Sequence swaps in a minibinder against a T5 Orf172 domain protein

The target is a bacterial Bacteriophage T5 Orf172 DNA-binding domain-containing protein.

Target sequence: MRMRFRTCYLYVLPLAYEDILKLGISHDPLARAQAFSRRYYEFFDLSRSLLVEFDSRREAQARETELHRKLRDWNAVQPITVPGVAEGKTEWYRGAYAALLADISDDAASGYTVHAPALGWW

Starting binder: MSAEDREDVRDVVLELLEDALEFPENARDFLRRAYKILREYGMEDPELMRLIRRVLRSPMDDAEMRRTIREMIAIVRRQEEEARRAQ

The two are predicted to dock like this:
Amino acid sequence: MRMRFRTCYLYVLPLAYEDILKLGISHDPLARAQAFSRRYYEFFDLSRSLLVEFDSRREAQARETELHRKLRDWNAVQPITVPGVAEGKTEWYRGAYAALLADISDDAASGYTVHAPALGWW
Amino acid sequence: MSAEDREDVRDVVLELLEDALEFPENARDFLRRAYKILREYGMEDPELMRLIRRVLRSPMDDAEMRRTIREMIAIVRRQEEEARRAQ
Repeated sequence: MRMRFRTCYLYVLPLAYEDILKLGISHDPLARAQAFSRRYYEFFDLSRSLLVEFDSRREAQARETELHRKLRDWNAVQPITVPGVAEGKTEWYRGAYAALLADISDDAASGYTVHAPALGWW
Repeated sequence: MSAEDREDVRDVVLELLEDALEFPENARDFLRRAYKILREYGMEDPELMRLIRRVLRSPMDDAEMRRTIREMIAIVRRQEEEARRAQ
């Protein structure tokens, strides 16, 4: 029997009304989105959301680190509308969606399970 | 349960504990999930379970809650290190 939470997701969550997105990893991206807002479906633009499935947290973390490095020049201050204790968090990116979509399309070509867009996943 | 399965459980529990630090208003929800997972997979370290129960069952200011969650994280990190050395 496979562990039900062995899959770790890399997620991309664009905001609904700004050209800013959150990049991260989670075993439960829905719970993560809900922690940002009870109305996550209005706070984020799920029609442009992306998910990549990895077999382990280690693999997801490696990919996340690589993408954070590639996106350094798009790095933005966390929006003031985002709840939570976000000290030192620099995982928000302005204007990066097209670059991320292109990079994540490469993951699909490499055989990873990709949801692009992930609207129906949520 | 294999060593790899135990590693996976610790990874998920650590994610939940770190989420509890990041989202104080949702902290107890994340802790309840961690508690259920630890019980489900038989990884009930007595001190860890005691700390989780204390936060779930007691009024607690934010500073005390954060300190307690950091203690939980330290326990799980120690378990990771011990598992690595046992190989």

All structures here are computed, and the effect of each swap is inferred from the modelled interface rather than measured.

Trial 1. For the binder variant F23->L with E40->Q, predicted target affinity is lower than for the starting design, which remains the template. Binder F23, in the loop after helix 1, rests against target R32, A35 and F36, while E40 in helix 2 forms a salt bridge with target R4. The swaps remove an aromatic ring and a charge together, and the variant has no reliable pose to show which matters.

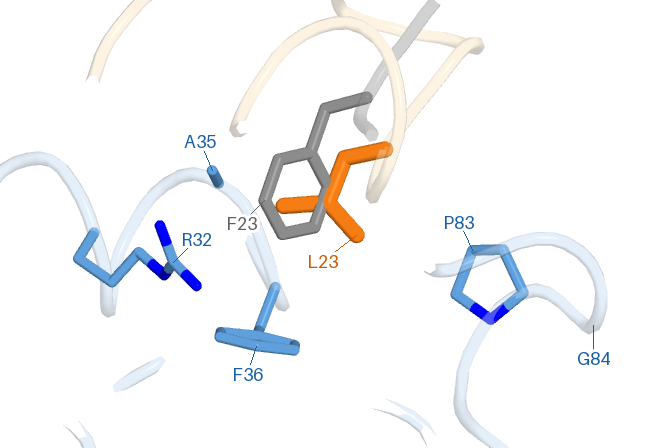
Binder F23->L near target R32, A35 and F36, with the old side chain gray, the new one orange and target residues blue. Here and below, any dashes link polar atoms that lie close in one sampled model; some don't hold up in repeat predictions, and the text doesn't count them.

Trial 2. In this binder, D8->N with R53->E boosts predicted binding. Position 8 in helix 1 gives up its salt bridge with target R6, and the neutral amide only grazes target M3 through R6 and H27. Position 53 in helix 3 makes no lasting contact with either side chain, and binder F23 loses its packing on target R32. These contacts do not explain the gain. The variant becomes the template.

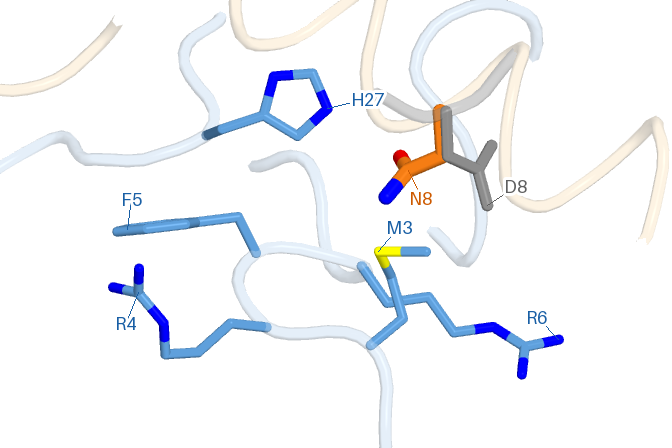
Binder D8->N beside target M3, R4, F5, R6 and H27.

Trial 3. Following L21->M and F23->S, the target is expected to be bound far worse than by the template. Position 21 in helix 1 just brushes target V85 either way. F23 covers target A35, F36 and G84, whereas the small, polar serine reaches only A35. Binder E22 also loses its salt bridge with target R32 and its backbone hydrogen bond with V85. Removing the ring plausibly loosens this end of the interface, despite new contacts from binder D19 and N26.

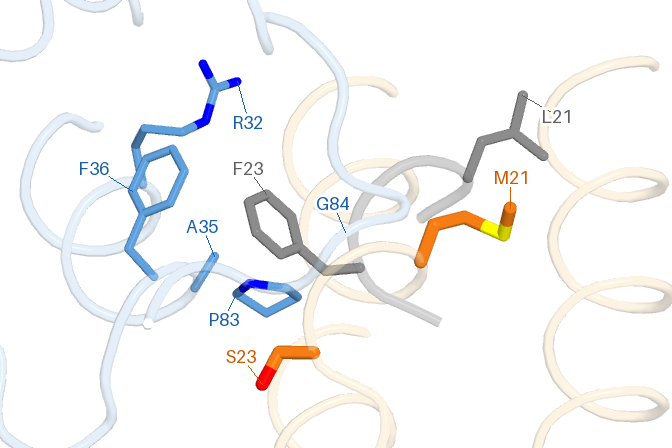
Binder F23->S and L21->M, with target R32, A35, F36, P83 and G84.

Trial 4. The variant D11->A with R33->H is predicted to be strongly affinity-lowering. In the template, D11 in helix 1 lies against target R57, and R33 in helix 2 pairs with target D28. Each faces an opposite charge that its replacement would complement less well. No dependable pose emerges, so this electrostatic explanation is tentative.

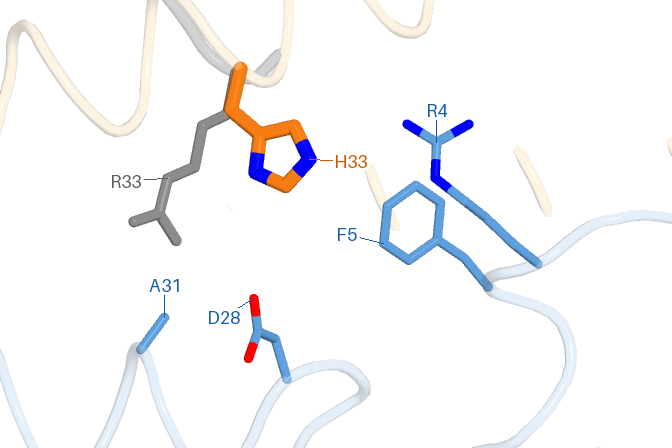
Binder R33->H, with target D28, A31, R4 and F5.

Trial 5. With E18->D and L21->A, modelled affinity is lower than the template's. Position 18 has no steady target contact before or after, and alanine at 21 loses only a glancing touch on target V85. The contacts explain little, though aspartate's poor helix propensity could unsettle helix 1.

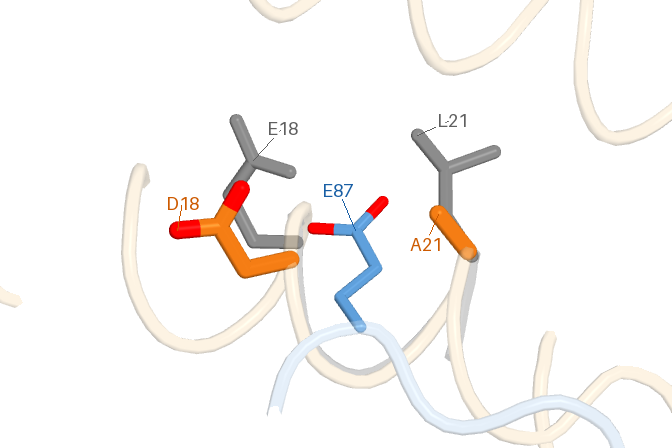
Binder E18->D and L21->A, with target E87.

Trial 6. Here D19->F with I37->P sharply reduces predicted binding. D19 in helix 1 trades its salt bridge with target R32 for aromatic packing on A31, R32 and A35. P37 sits more closely on target F5 than isoleucine does, but proline lacks the backbone NH that helix 2 needs. Binder E15 also loses side-chain contacts with target H27. The added packing may not repay a lost charge pair and a strained helix.

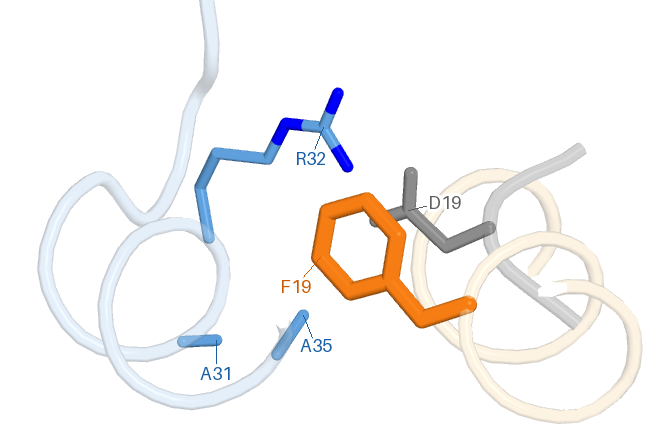
Binder D19->F beside target A31, R32 and A35.

Trial 7. After N8->M and E15->N, the target should be bound far worse than by the template, according to the prediction. N8 makes only light contacts, but E15, midway along helix 1, packs against target S26 and H27 and hydrogen-bonds to both, including the H27 backbone. Shorter, uncharged asparagine probably cannot reproduce this arrangement. The variant's pose is uncertain, and M8 may contribute too.

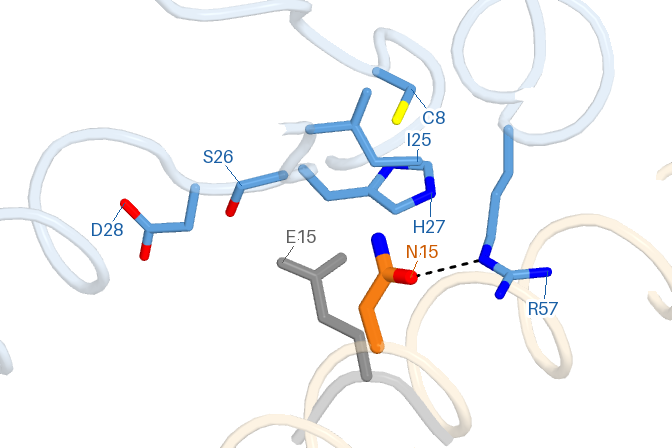
Binder E15->N near target I25, S26, H27, D28 and R57.

Trial 8. The pair N8->T and F23->L is computed to be strongly affinity-lowering. T8 settles on target M3, while L23 keeps target A35 but loses F36 and G84. A new hydrogen bond from binder N26 to the target A35 backbone does not rescue the design. Both leucine and serine at 23 miss target F36, suggesting that the ring's reach matters, although neither is tested alone.

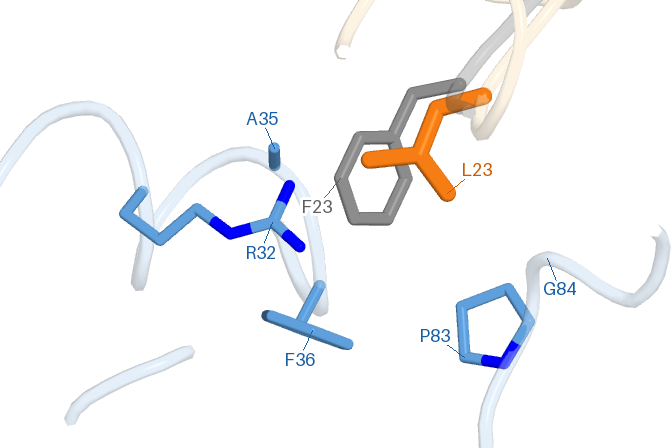
Binder F23->L, with target R32, A35, F36, P83 and G84.

Trial 9. For E22->G with N26->L, predicted affinity is higher than the template's. Glycine at the end of helix 1 gives up the salt bridge with target R32 and the backbone hydrogen bond with V85. Loop residue 26 goes from skimming target A35 to packing on it, a natural match between leucine and a nonpolar methyl group. Meanwhile, binder E15 pairs with target R32 and F23 packs against it again, which may offset the loss of E22. Both swaps enter the template.

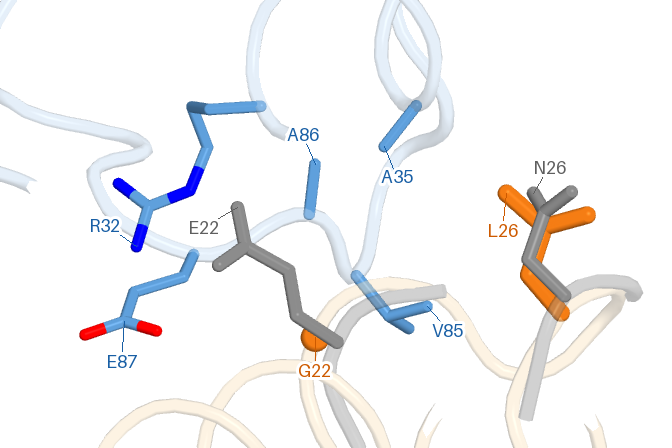
Binder E22->G and N26->L, with target R32, A35, V85, A86 and E87.

Trial 10. Together, R33->L and Y41->L greatly reduce modelled binding. R33 only lightly touches target D28 and A31 in this template. Y41 in helix 2 packs on target M1 and M3 and hydrogen-bonds to the R4 backbone. Leucine offers neither a ring nor a polar group, which could matter at either site, but the variant cannot be placed with confidence.

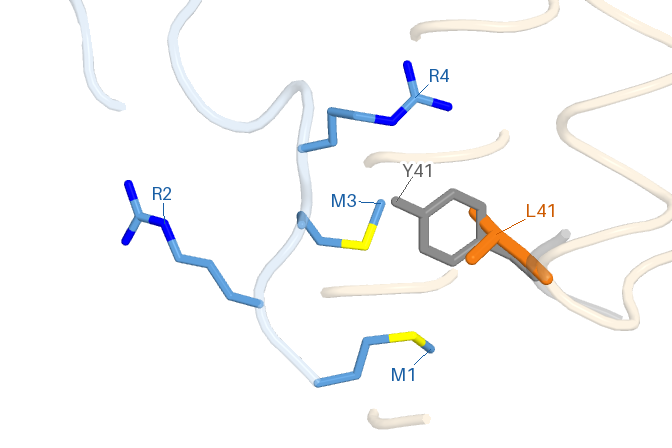
Binder Y41->L near target M1, R2, M3 and R4, with the variant laid onto the earlier design's pose.

Trial 11. Following E4->K, L16->Y and G22->E, the target is expected to be bound better than by the template. L16 in helix 1 has no steady target contact, whereas tyrosine reaches target D28, packing against it and forming a hydrogen bond. The restored E22 pairs with target R32 as binder E15 releases it. K4 gives up a salt bridge with target R6 and merely brushes S56. The tyrosine is an attractive explanation, but it is not isolated. All three swaps are carried forward.

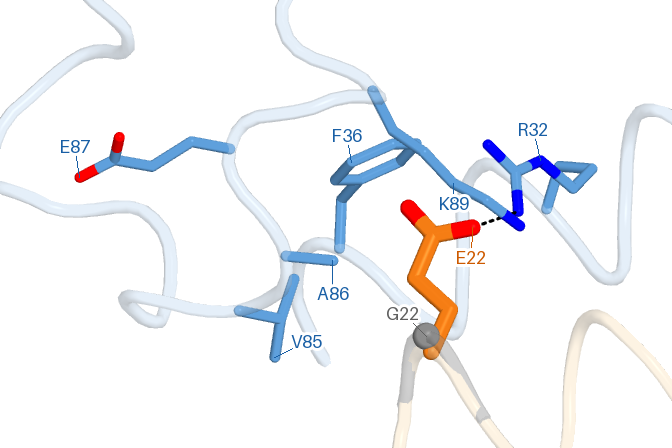
Binder G22->E near target R32, F36, V85, A86, E87 and K89.

Trial 12. The variant D5->Q with F30->Y comes out as strongly affinity-lowering in the prediction. Q5 in helix 1 loses the packing of D5 on target M3. F30 in helix 2 rests on target A35, but tyrosine only skims A31 and A35, perhaps because its hydroxyl suits this nonpolar spot poorly. Binder E40 and Y41 also lose their polar links to target R4, while E15 gains a salt bridge with target R57.

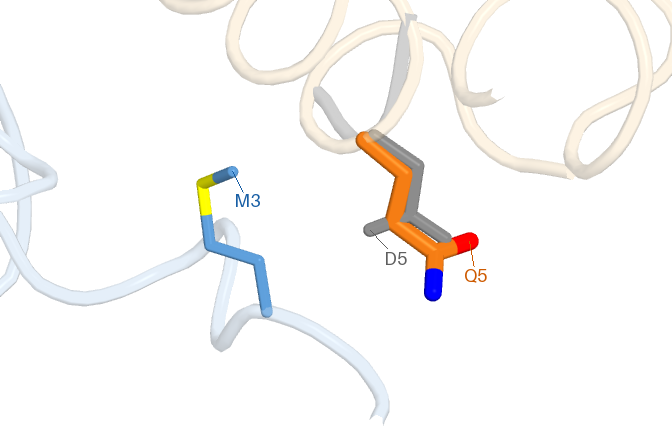
Binder D5->Q beside target M3.

Trial 13. With D5->I and E15->L, computed affinity is far lower than the template's. Both swaps replace a carboxylate with hydrocarbon. D5 contacts target M3, and leucine's side chain cannot make the hydrogen bonds of E15 to target S26 and H27. As with asparagine at 15, no trustworthy pose results, consistent with a need for glutamate, though a second swap accompanies each test.

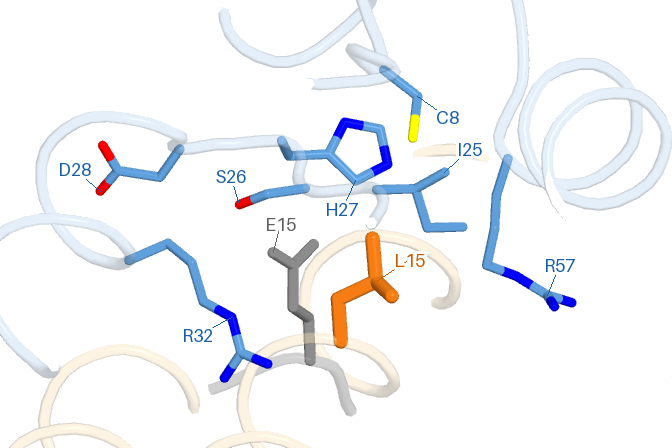
Binder E15->L near target S26, H27, D28, R32 and R57.

Trial 14. In this binder, E40->Q with Y41->H boosts predicted binding. Q40 drops the salt bridge with target R4. H41 keeps a ring against target F5 but loses M3 and the hydrogen bond to the R4 backbone. Binder D5, N8 and V9 now pack on target F5, with D5 and V9 leaving M3, and E15 loses one of its links to target H27. The smaller ring may let helix 1 close around F5. Q40 also appears in the weaker trial 1 variant, so its own effect is unclear. Both swaps join the template.

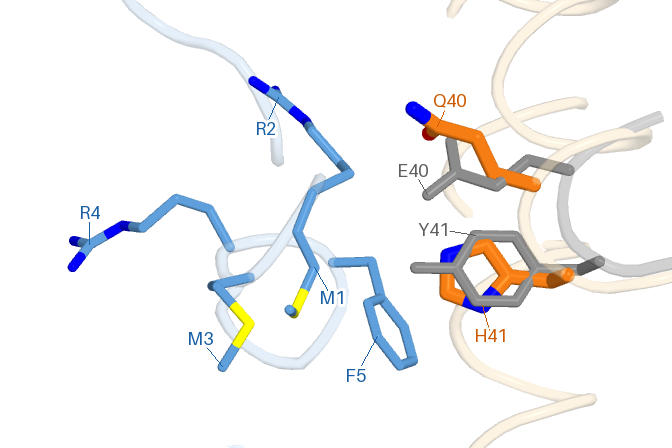
Binder Y41->H and E40->Q, with target M1, R2, M3, R4 and F5.

Trial 15. After N8->E and D11->E, the model has the target bound far worse than by the template. E8 leaves target F5 to form a salt bridge with R6, and binder D5 loses F5 too. The longer E11 only grazes target H27 and R57, where aspartate packs on R57. Binder E15 regains its hydrogen bond to target H27. As in trial 2, the design with an acid at 8 fares worse, here possibly because packing around F5 is lost.

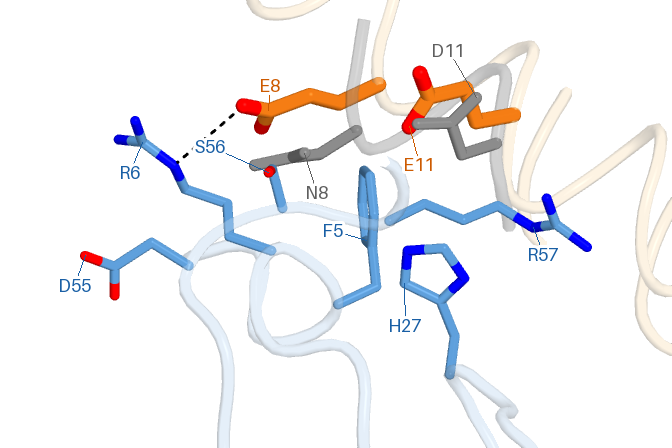
Binder N8->E and D11->E, with target F5, R6, H27 and R57.

Trial 16. The pair D5->S and E22->I is predicted to be strongly affinity-lowering. S5 keeps neither the packing on target F5 nor the salt bridge with R6. I22 loses the salt bridge with target R32 and the packing on A86, only brushing G84, V85 and K89. Binder E15 takes up target R32, as in trial 9. Since that trial improves without E22, the loss of D5 is a reasonable suspect, though isoleucine may fit worse than glycine.

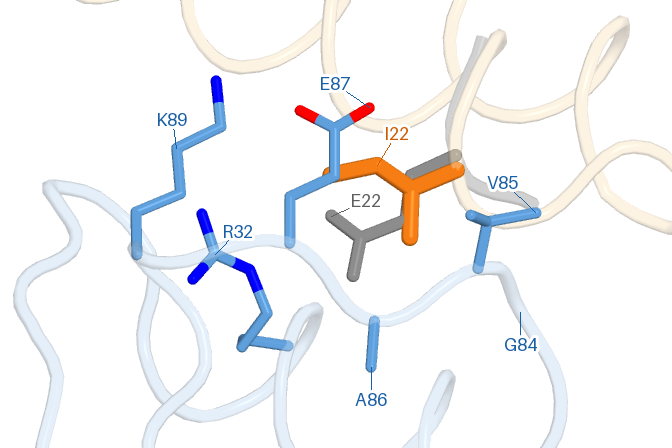
Binder E22->I near target R32, G84, V85, A86 and K89.

The best design is the trial 14 variant, which carries E4->K, D8->N, L16->Y, N26->L, E40->Q, Y41->H and R53->E. Its modelled interface is confident, and its predicted binding is far better than the starting design's.

Final binder: MSAKDRENVRDVVLEYLEDALEFPELARDFLRRAYKILRQHGMEDPELMRLIERVLRSPMDDAEMRRTIREMIAIVRRQEEEARRAQ

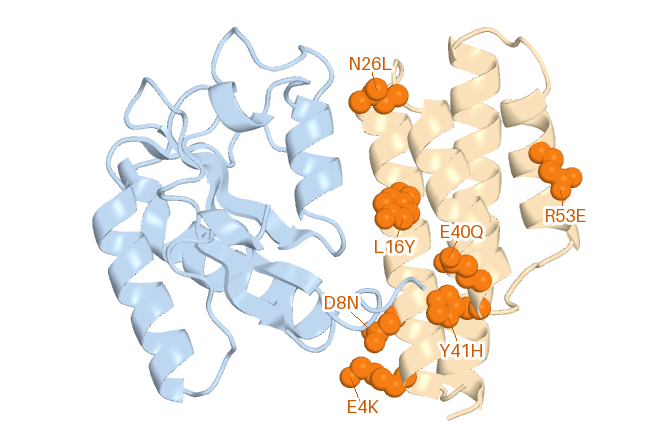
The final complex, with the target pale blue, the binder pale orange and side chains that differ from the start as orange spheres.

The predictions favor a binder that covers two nonpolar patches and meets the polar residues between them. Target F5 is enclosed by binder D5, N8, V9, V12 and a compact ring at 41. Target A35 takes hydrophobic side chains from binder F23, L26 and F30, with the F23 ring extending to target F36. In between, the favored binder has glutamate at 15 for target S26 and H27, Y16 and R33 for target D28, and short, acidic D11 against target R57. Binder D5 pairs with target R6, and D19 and E22 with target R32, although E22 can be spared in at least one setting.

The predictions disfavor a smaller side chain at 23, replacing D5 or E15, an acid at 8 and proline in helix 2. Extra salt bridges are no guarantee of improvement, since every improved variant gives one up. Each trial combines swaps, so these preferences for individual positions remain inferences.